# Antibody swaps against a plasmid maintenance system killer protein

Target, the plasmid maintenance system killer protein from unclassified Candidatus Hydrogenedentes: MHVEFANKTLREFYEDWKKVRRKWGNVVARKYVERINIIKSVRDFEELQLLPGLGVHKLIGDRKGSWAMKLTGQHRLIFSIQQEQFEIVLVEEVSKHYDG

Starting antibody Fv, numbered sequentially along each chain: VH: DVQLQESGPSLVKPSQTLSLTCSVTGDIIGANWFSWIRKFPGNRLEYMGYVDPFGTIFYNPSLKSRISITRDTSKNQYYLDLNSVTTEDTATYYCANDVRPYWGQGTLVTVSA VL: DIVLTQSPATLSVTPGNSVSLSCRASQSIGSNLHWYQQKSHESPRLLIKANGTRSSGIPSRFSGSGSGTDFTLSINSVETEDFGMYFCQQVLTENPTFGGGTKLEIK

All structures here are computer models, and all binding effects are predicted from them rather than measured.

## The heavy-chain loops and their light-chain neighbours

Candidate 1 puts glutamine in place of heavy-chain Phe54, in CDR-H2. Against the target, this form is predicted to perform worse than the running best, the starting design. The phenyl ring rests on target Glu34 and Ile38, whereas glutamine only grazes target Asn37. A backbone hydrogen bond from light-chain Leu92 to target Gly55 also goes. This helical patch seems to prefer a nonpolar ring.

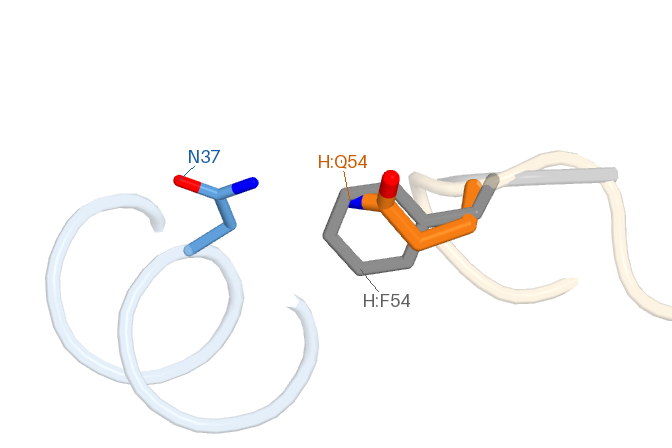
Glutamine in place of heavy-chain Phe54 near target Asn37, with the old side chain gray, the new one orange and the target blue. These views use one predicted model apiece and draw its polar contacts as dashes; the text counts only contacts that most of the models share.

Candidate 2 has methionine in place of heavy-chain Trp33, phenylalanine in place of light-chain His34 and glutamine in place of light-chain Thr53. With these swaps, the binder is expected to bind far less tightly. Beforehand, Trp33 in CDR-H1 covers target Ile38, Leu51, Pro52 and Leu54, His34 hydrogen-bonds to the backbone of target Gln49, and Thr53 meets target Glu46. The variant cannot be placed reliably, so its contacts are unknown.

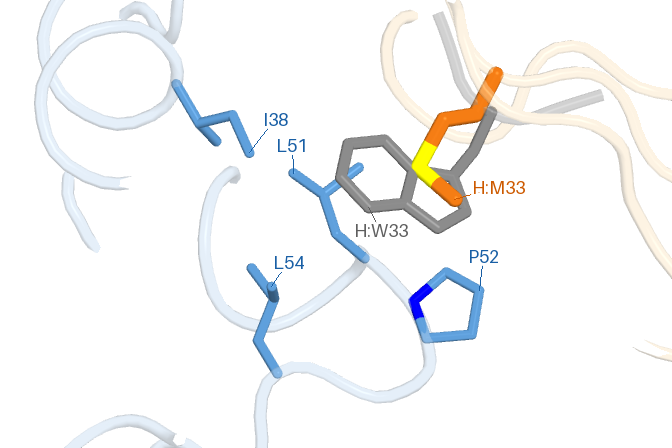
Methionine in place of heavy-chain Trp33, overlaid on the earlier pose with target Ile38, Leu51, Pro52 and Leu54.

Candidate 3 puts methionine, alanine and serine in place of heavy-chain Phe54, Asp98 and Arg100, and proline in place of light-chain Asn32. What this does, basically, is reduce predicted binding. Ser100 hydrogen-bonds to target Arg43, removing a like-charge pairing, but gives up the salt bridge to target Glu47. Met54 shifts to target Asn37, Ala98 leaves target Pro52, and Pro32 makes no lasting contact. The losses apparently outweigh the charge relief.

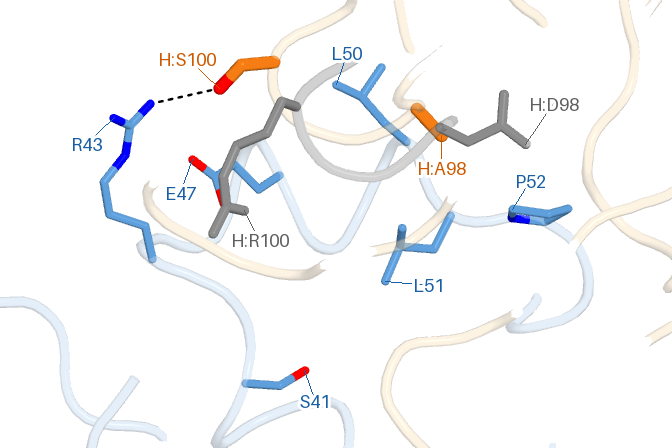
Serine and alanine in place of heavy-chain Arg100 and Asp98, with target Arg43, Glu47, Leu50, Leu51 and Pro52.

Candidate 4 puts alanine in place of heavy-chain Val99, in CDR-H3. Against the target, the alanine form is predicted to perform better than the running best. Valine touches target Glu47 and Leu51, while alanine keeps only Glu47, and light-chain Val91 and Thr93 lose their backbone hydrogen bonds to target Gly53. These contacts do not explain the gain, though a smaller side chain may ease crowding. The swap is carried forward.

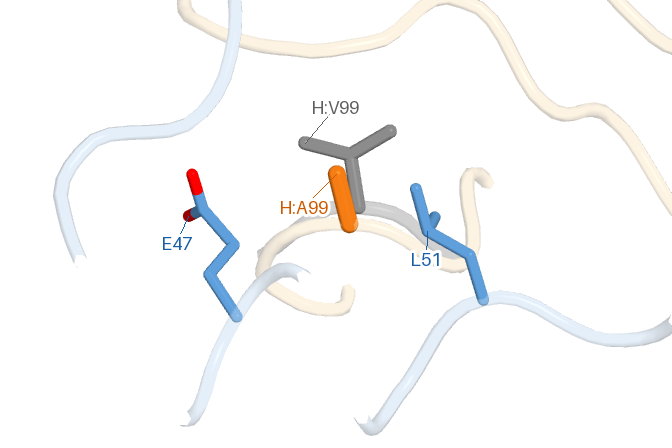
Alanine in place of heavy-chain Val99, with target Glu47 and Leu51.

## The rim and the patch around target Leu50 and Pro52

Candidate 5 has isoleucine in place of light-chain Gly30, in CDR-L1. With this swap, the binder is expected to bind less tightly. Isoleucine reaches target His57 where glycine has no regular partner, but heavy-chain Trp33 loses target Leu54 and its hydrogen bond to the backbone of target Pro52. Added bulk at the rim may shift the whole fit.

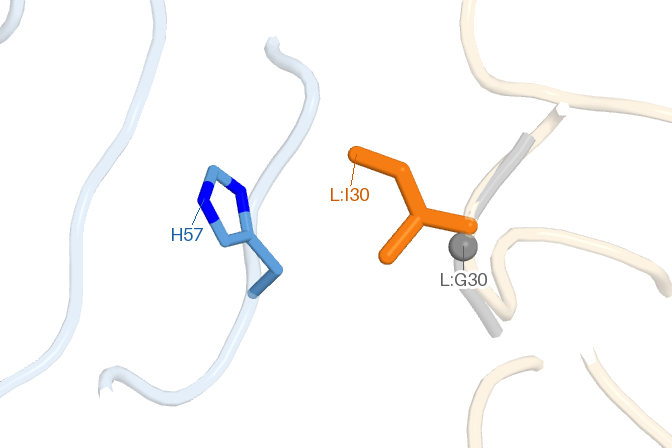
Isoleucine in place of light-chain Gly30, with target His57.

Candidate 6 puts tyrosine in place of heavy-chain Trp33, and tyrosine, aspartate and histidine in place of light-chain His34, Ala50 and Leu92. What this does, basically, is cut predicted binding sharply. The original residues line much of the target stretch from Gln49 to Gly55. No trustworthy pose emerges for their replacements, and no single swap can be blamed.

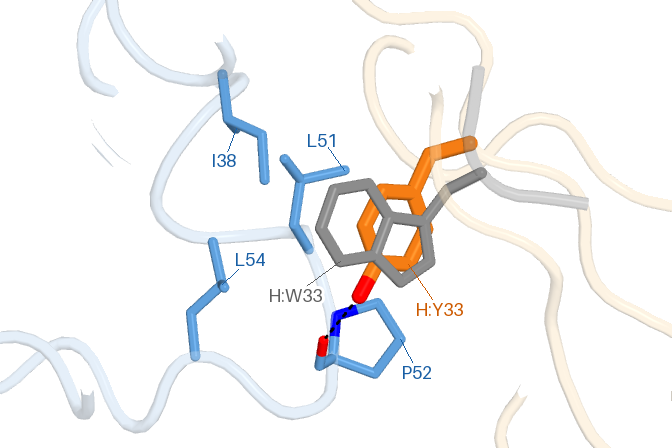
Tyrosine in place of heavy-chain Trp33, with target Ile38, Leu51, Pro52 and Leu54.

Candidate 7 puts tyrosine and histidine in place of heavy-chain Gly30 and Phe54, and leucine in place of light-chain His34. Against the target, this form is predicted to perform far worse than the running best. Tyr30 reaches target Arg43, and His54 retains target Glu34 and Ile38. Leu34 still touches target Leu50, but its side chain cannot hydrogen-bond to the backbone of target Gln49, which may be part of the cost.

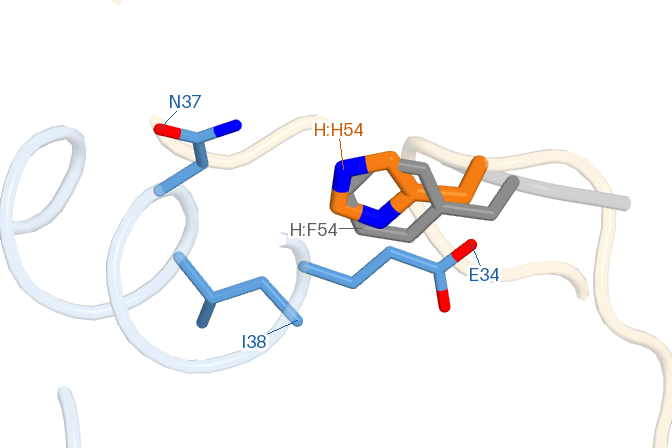
Histidine in place of heavy-chain Phe54, with target Glu34, Asn37 and Ile38.

Candidate 8 has lysine in place of heavy-chain Pro101, in CDR-H3. With lysine, the binder is expected to bind far less tightly. Proline makes no lasting target contact. Lysine reaches target Leu50, but heavy-chain Trp33 and light-chain Asn32 lose their hydrogen bonds to the target backbone. Proline may hold the loop in shape, and a charge is probably a poor neighbour for leucine.

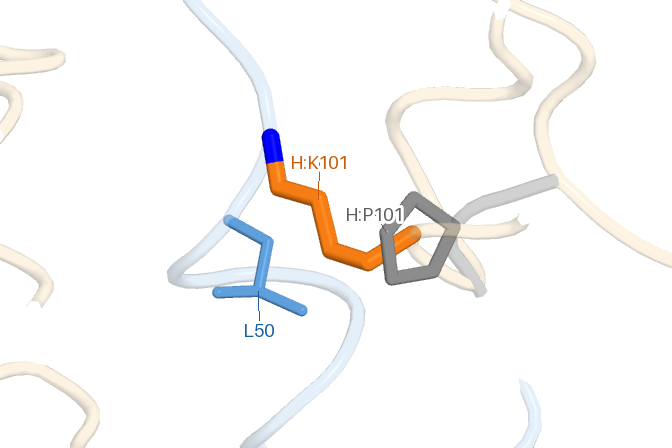
Lysine in place of heavy-chain Pro101, with target Leu50.

Candidate 9 puts phenylalanine and isoleucine in place of heavy-chain Ala31 and Asp98, and methionine in place of light-chain His34. What this does, basically, is lower predicted binding. Position 31 trades target Leu51 for Ser41, while Ile98 keeps target Pro52. Met34, like leucine before it, holds target Leu50 without the hydrogen bond to target Gln49, a possible contributor that is not isolated here.

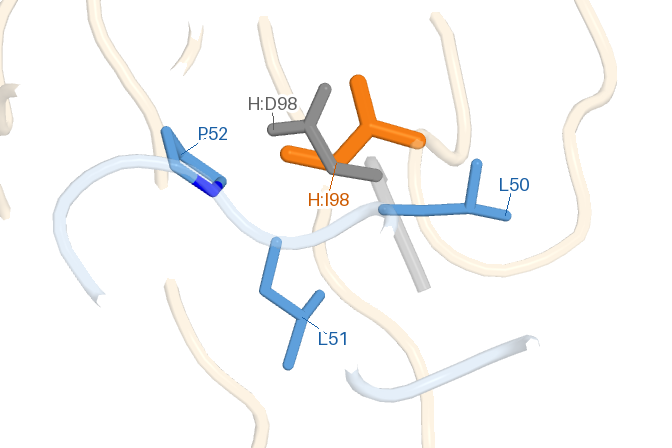
Isoleucine in place of heavy-chain Asp98, with target Leu50, Leu51 and Pro52.

Candidate 10 puts serine in place of light-chain Ala50, in CDR-L2. Against the target, the serine form is predicted to perform worse than the running best. The hydroxyl turns a faint contact with target Gln49 into a hydrogen bond. However, heavy-chain Trp33 loses target Leu54 and its bond to target Pro52, and heavy-chain Arg100 no longer rests on target Arg43. The new bond apparently fails to repay that rearrangement.

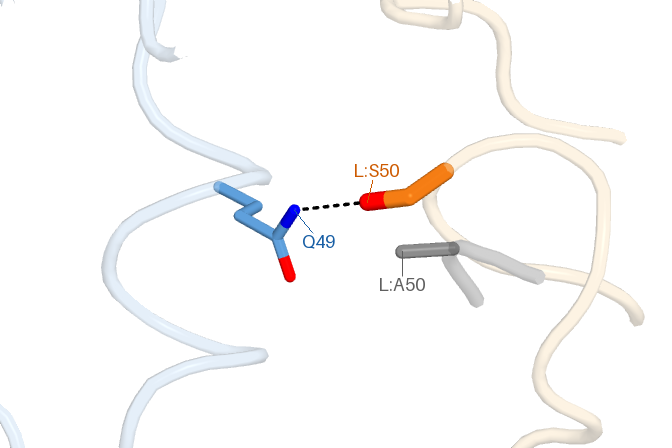
Serine in place of light-chain Ala50, with target Gln49.

Candidate 11 has valine, glycine and lysine in place of heavy-chain Ala31, Trp33 and Tyr50. With these swaps, the binder is expected to bind far less tightly. In the running best, Ala31 touches target Leu51 and both aromatic rings lie against target Pro52. The variant finds no dependable pose, plausibly because this nonpolar patch loses its cover.

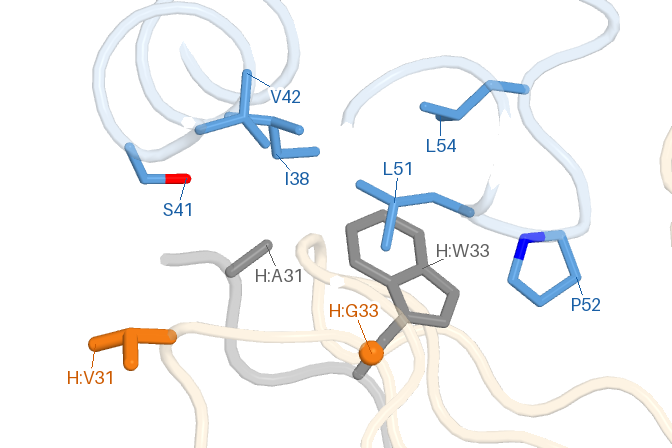
Glycine and valine in place of heavy-chain Trp33 and Ala31, overlaid on the earlier pose with target Ile38, Ser41, Leu51 and Pro52.

Candidate 12 puts methionine in place of heavy-chain Trp33, this time alone. What methionine does, basically, is reduce predicted binding. It keeps target Leu51 and Pro52 but loses target Ile38, Leu54 and the backbone hydrogen bond. Light-chain Val91 also comes away from target Leu50 and Pro52. A thin, flexible side chain seems unable to span the patch as the broad indole ring does.

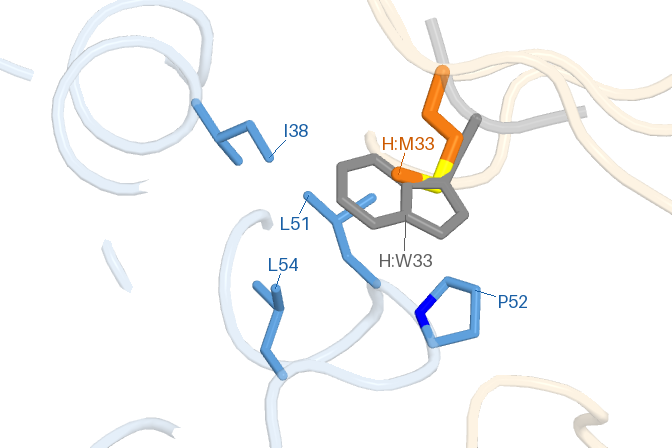
Methionine in place of heavy-chain Trp33, with target Ile38, Leu51, Pro52 and Leu54.

## CDR-L3 and the target loop

Candidate 13 puts glutamine in place of heavy-chain Gly30, and leucine and threonine in place of light-chain Val91 and Leu92. Against the target, this form is predicted to perform far worse than the running best. Gln30 finds no steady partner, Leu91 meets target Leu50 and Pro52 as valine does, and Thr92 loosens the contact with target Gly55. Light-chain Asn32 also loses its bond to target Gln49. These modest changes only partly explain so large a drop.

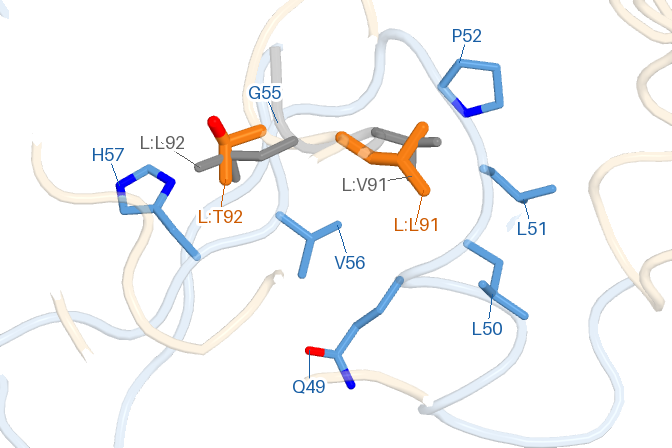
Leucine and threonine in place of light-chain Val91 and Leu92, with target Leu50, Pro52, Gly55 and Val56.

Candidate 14 has alanine in place of heavy-chain Phe58, and threonine and tyrosine in place of light-chain Val91 and Leu92. With these swaps, the binder is expected to bind more tightly. Position 58 has no steady target contact either way. Thr91, valine-sized but with a hydroxyl, gives up target Pro52, keeps Leu50 and hydrogen-bonds to the Gln49 backbone. The backbones of light-chain Thr91 and Thr93 pair with target Gly53, and that of Tyr92 with target Gly55. Light-chain Ser31 and Asn32 bond to target Gln49 and Val56, respectively.

This network may outweigh heavy-chain Trp33 losing target Leu54 and its bond to target Pro52, so those contacts appear dispensable. All three swaps join the running best, with the credit shared.

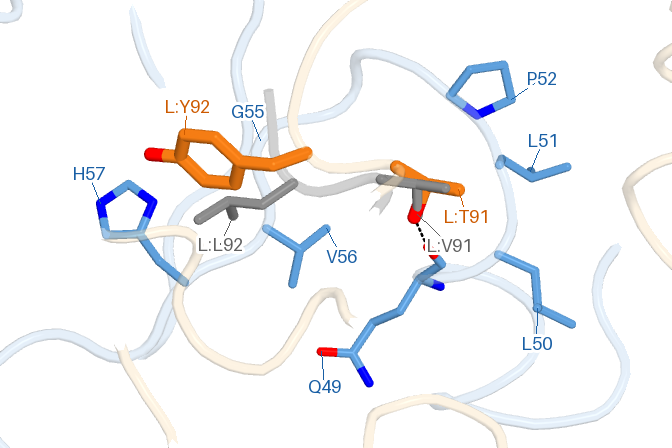
Threonine and tyrosine in place of light-chain Val91 and Leu92, with target Gln49, Leu50, Pro52 and Gly55.

## The target helices and the loops facing them

Candidate 15 puts lysine and tyrosine in place of heavy-chain Phe54 and Ala99, and asparagine and methionine in place of light-chain Thr53 and Glu94. What this does, basically, is greatly reduce predicted binding. Lys54 loses target Ile38 and only brushes Glu34, despite its opposite charge. Tyr99 presses on target Glu47, Leu50 and Leu51, which alanine merely skims, and may crowd the site. Asn53 lacks threonine's hydrogen bond to target Glu46, while Met94 keeps target Gly53.

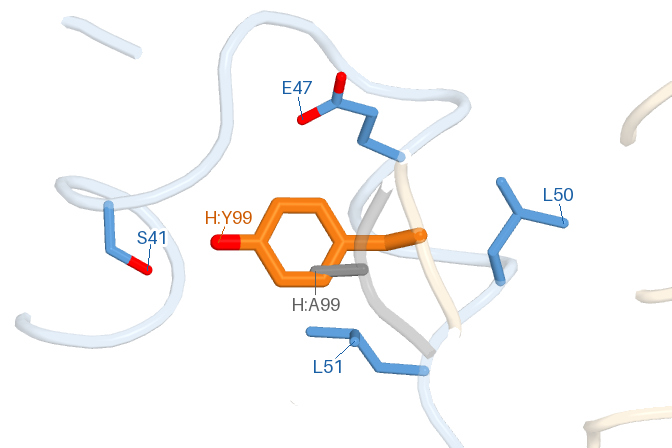
Tyrosine in place of heavy-chain Ala99, with target Glu47, Leu50 and Leu51.

Candidate 16 puts aspartate in place of heavy-chain Phe54, and glutamate and serine in place of light-chain Asn32 and Thr53. Against the target, this form is predicted to perform far worse than the running best. Asp54 gains a salt bridge to target Lys31 and a backbone hydrogen bond to target Glu34, but sits near that glutamate's like charge and abandons target Ile38. Glu32 and Ser53 lose the hydrogen bonds to target Val56 and Glu46. Repulsion and lost contacts probably both count.

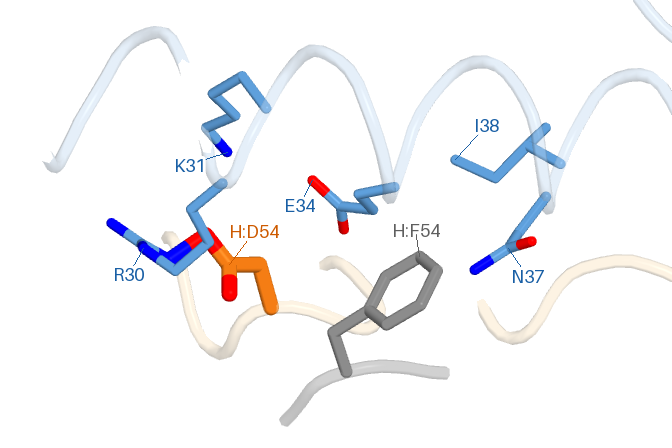
Aspartate in place of heavy-chain Phe54, with target Lys31, Glu34 and Ile38.

Candidate 17 has proline in place of heavy-chain Asp98, and valine, alanine and aspartate in place of light-chain Ile29, Asn51 and Glu94. With these swaps, the binder is expected to bind more tightly. Asp98 touches target Pro52, whereas Pro98 settles against target Leu50 and Leu51, where a nonpolar ring plausibly fits better than a carboxylate. Positions 29 and 51 have no lasting target contact before or after, and Asp94 eases away from target Gly53. Proline's share is not isolated, and all four swaps are carried forward.

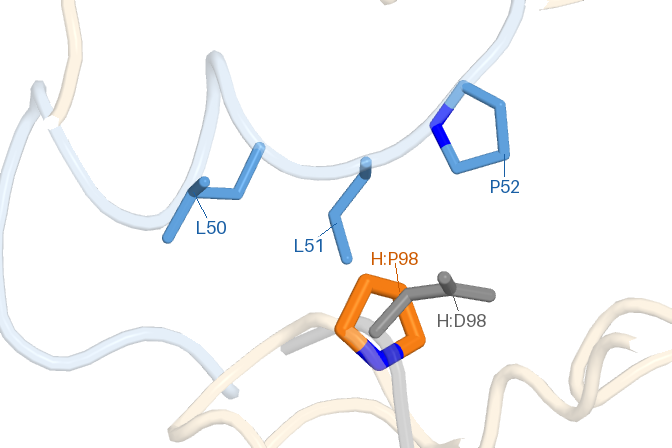
Proline in place of heavy-chain Asp98, with target Leu50, Leu51 and Pro52.

Candidate 18 puts tyrosine and isoleucine in place of heavy-chain Trp33 and Thr56, and isoleucine in place of both light-chain Thr53 and Thr91. What this does, basically, is reduce predicted binding steeply. Tyr33 keeps target Ile38, Leu51 and Pro52, Ile53 stays on target Glu46, and Ile56 loses a faint touch on target Lys31. Ile91 adds nonpolar contact but lacks the hydroxyl for the backbone of target Gln49. That missing bond is a plausible cause, though the other swaps may contribute.

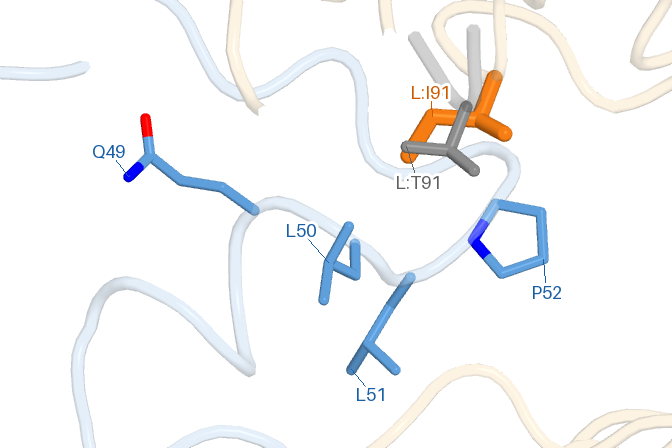
Isoleucine in place of light-chain Thr91, with target Gln49, Leu50, Leu51 and Pro52.

## The whole interface

Candidate 17 is the overall best, with a confidently modelled interface and far better predicted binding than the start. It carries heavy-chain Ala58, Pro98 and Ala99, and light-chain Val29, Ala51, Thr91, Tyr92 and Asp94.

Final design: VH: DVQLQESGPSLVKPSQTLSLTCSVTGDIIGANWFSWIRKFPGNRLEYMGYVDPFGTIAYNPSLKSRISITRDTSKNQYYLDLNSVTTEDTATYYCANPARPYWGQGTLVTVSA VL: DIVLTQSPATLSVTPGNSVSLSCRASQSVGSNLHWYQQKSHESPRLLIKAAGTRSSGIPSRFSGSGSGTDFTLSINSVETEDFGMYFCQQTYTDNPTFGGGTKLEIK

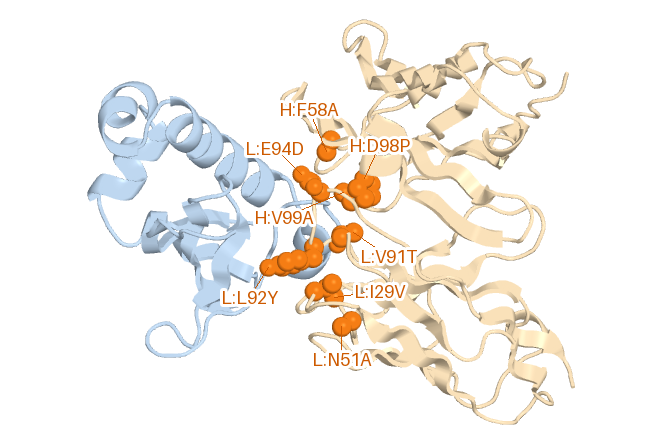
The final complex, with the target pale blue, the binder pale orange and side chains that differ from the start as orange spheres.

On the heavy chain, the predictions favor broad nonpolar cover for target Ile38, Leu50, Leu51 and Pro52. Single swaps support tryptophan at 33, phenylalanine at 54, a small residue at 99 and proline at 101. Heavy-chain Tyr50 and Pro98 complete the cover, although their evidence comes from combined swaps.

On the light chain, the predictions favor hydrogen bonds to the target backbone from Gln49 to Val56. These come from the polar side chains of Asn32, His34 and Thr91 and from the CDR-L3 backbone, again with support only from combined swaps. Light-chain Lys49, never varied, adds a salt bridge to target Asp44.

The predictions argue against shrinking heavy-chain Trp33, putting polar or charged residues at heavy-chain 54, adding bulk at heavy-chain 99, or removing the hydrogen-bonding groups of light-chain His34 and Thr91. They also warn against judging a swap by its own new contact, since the rest of the interface can lose more than that position gains.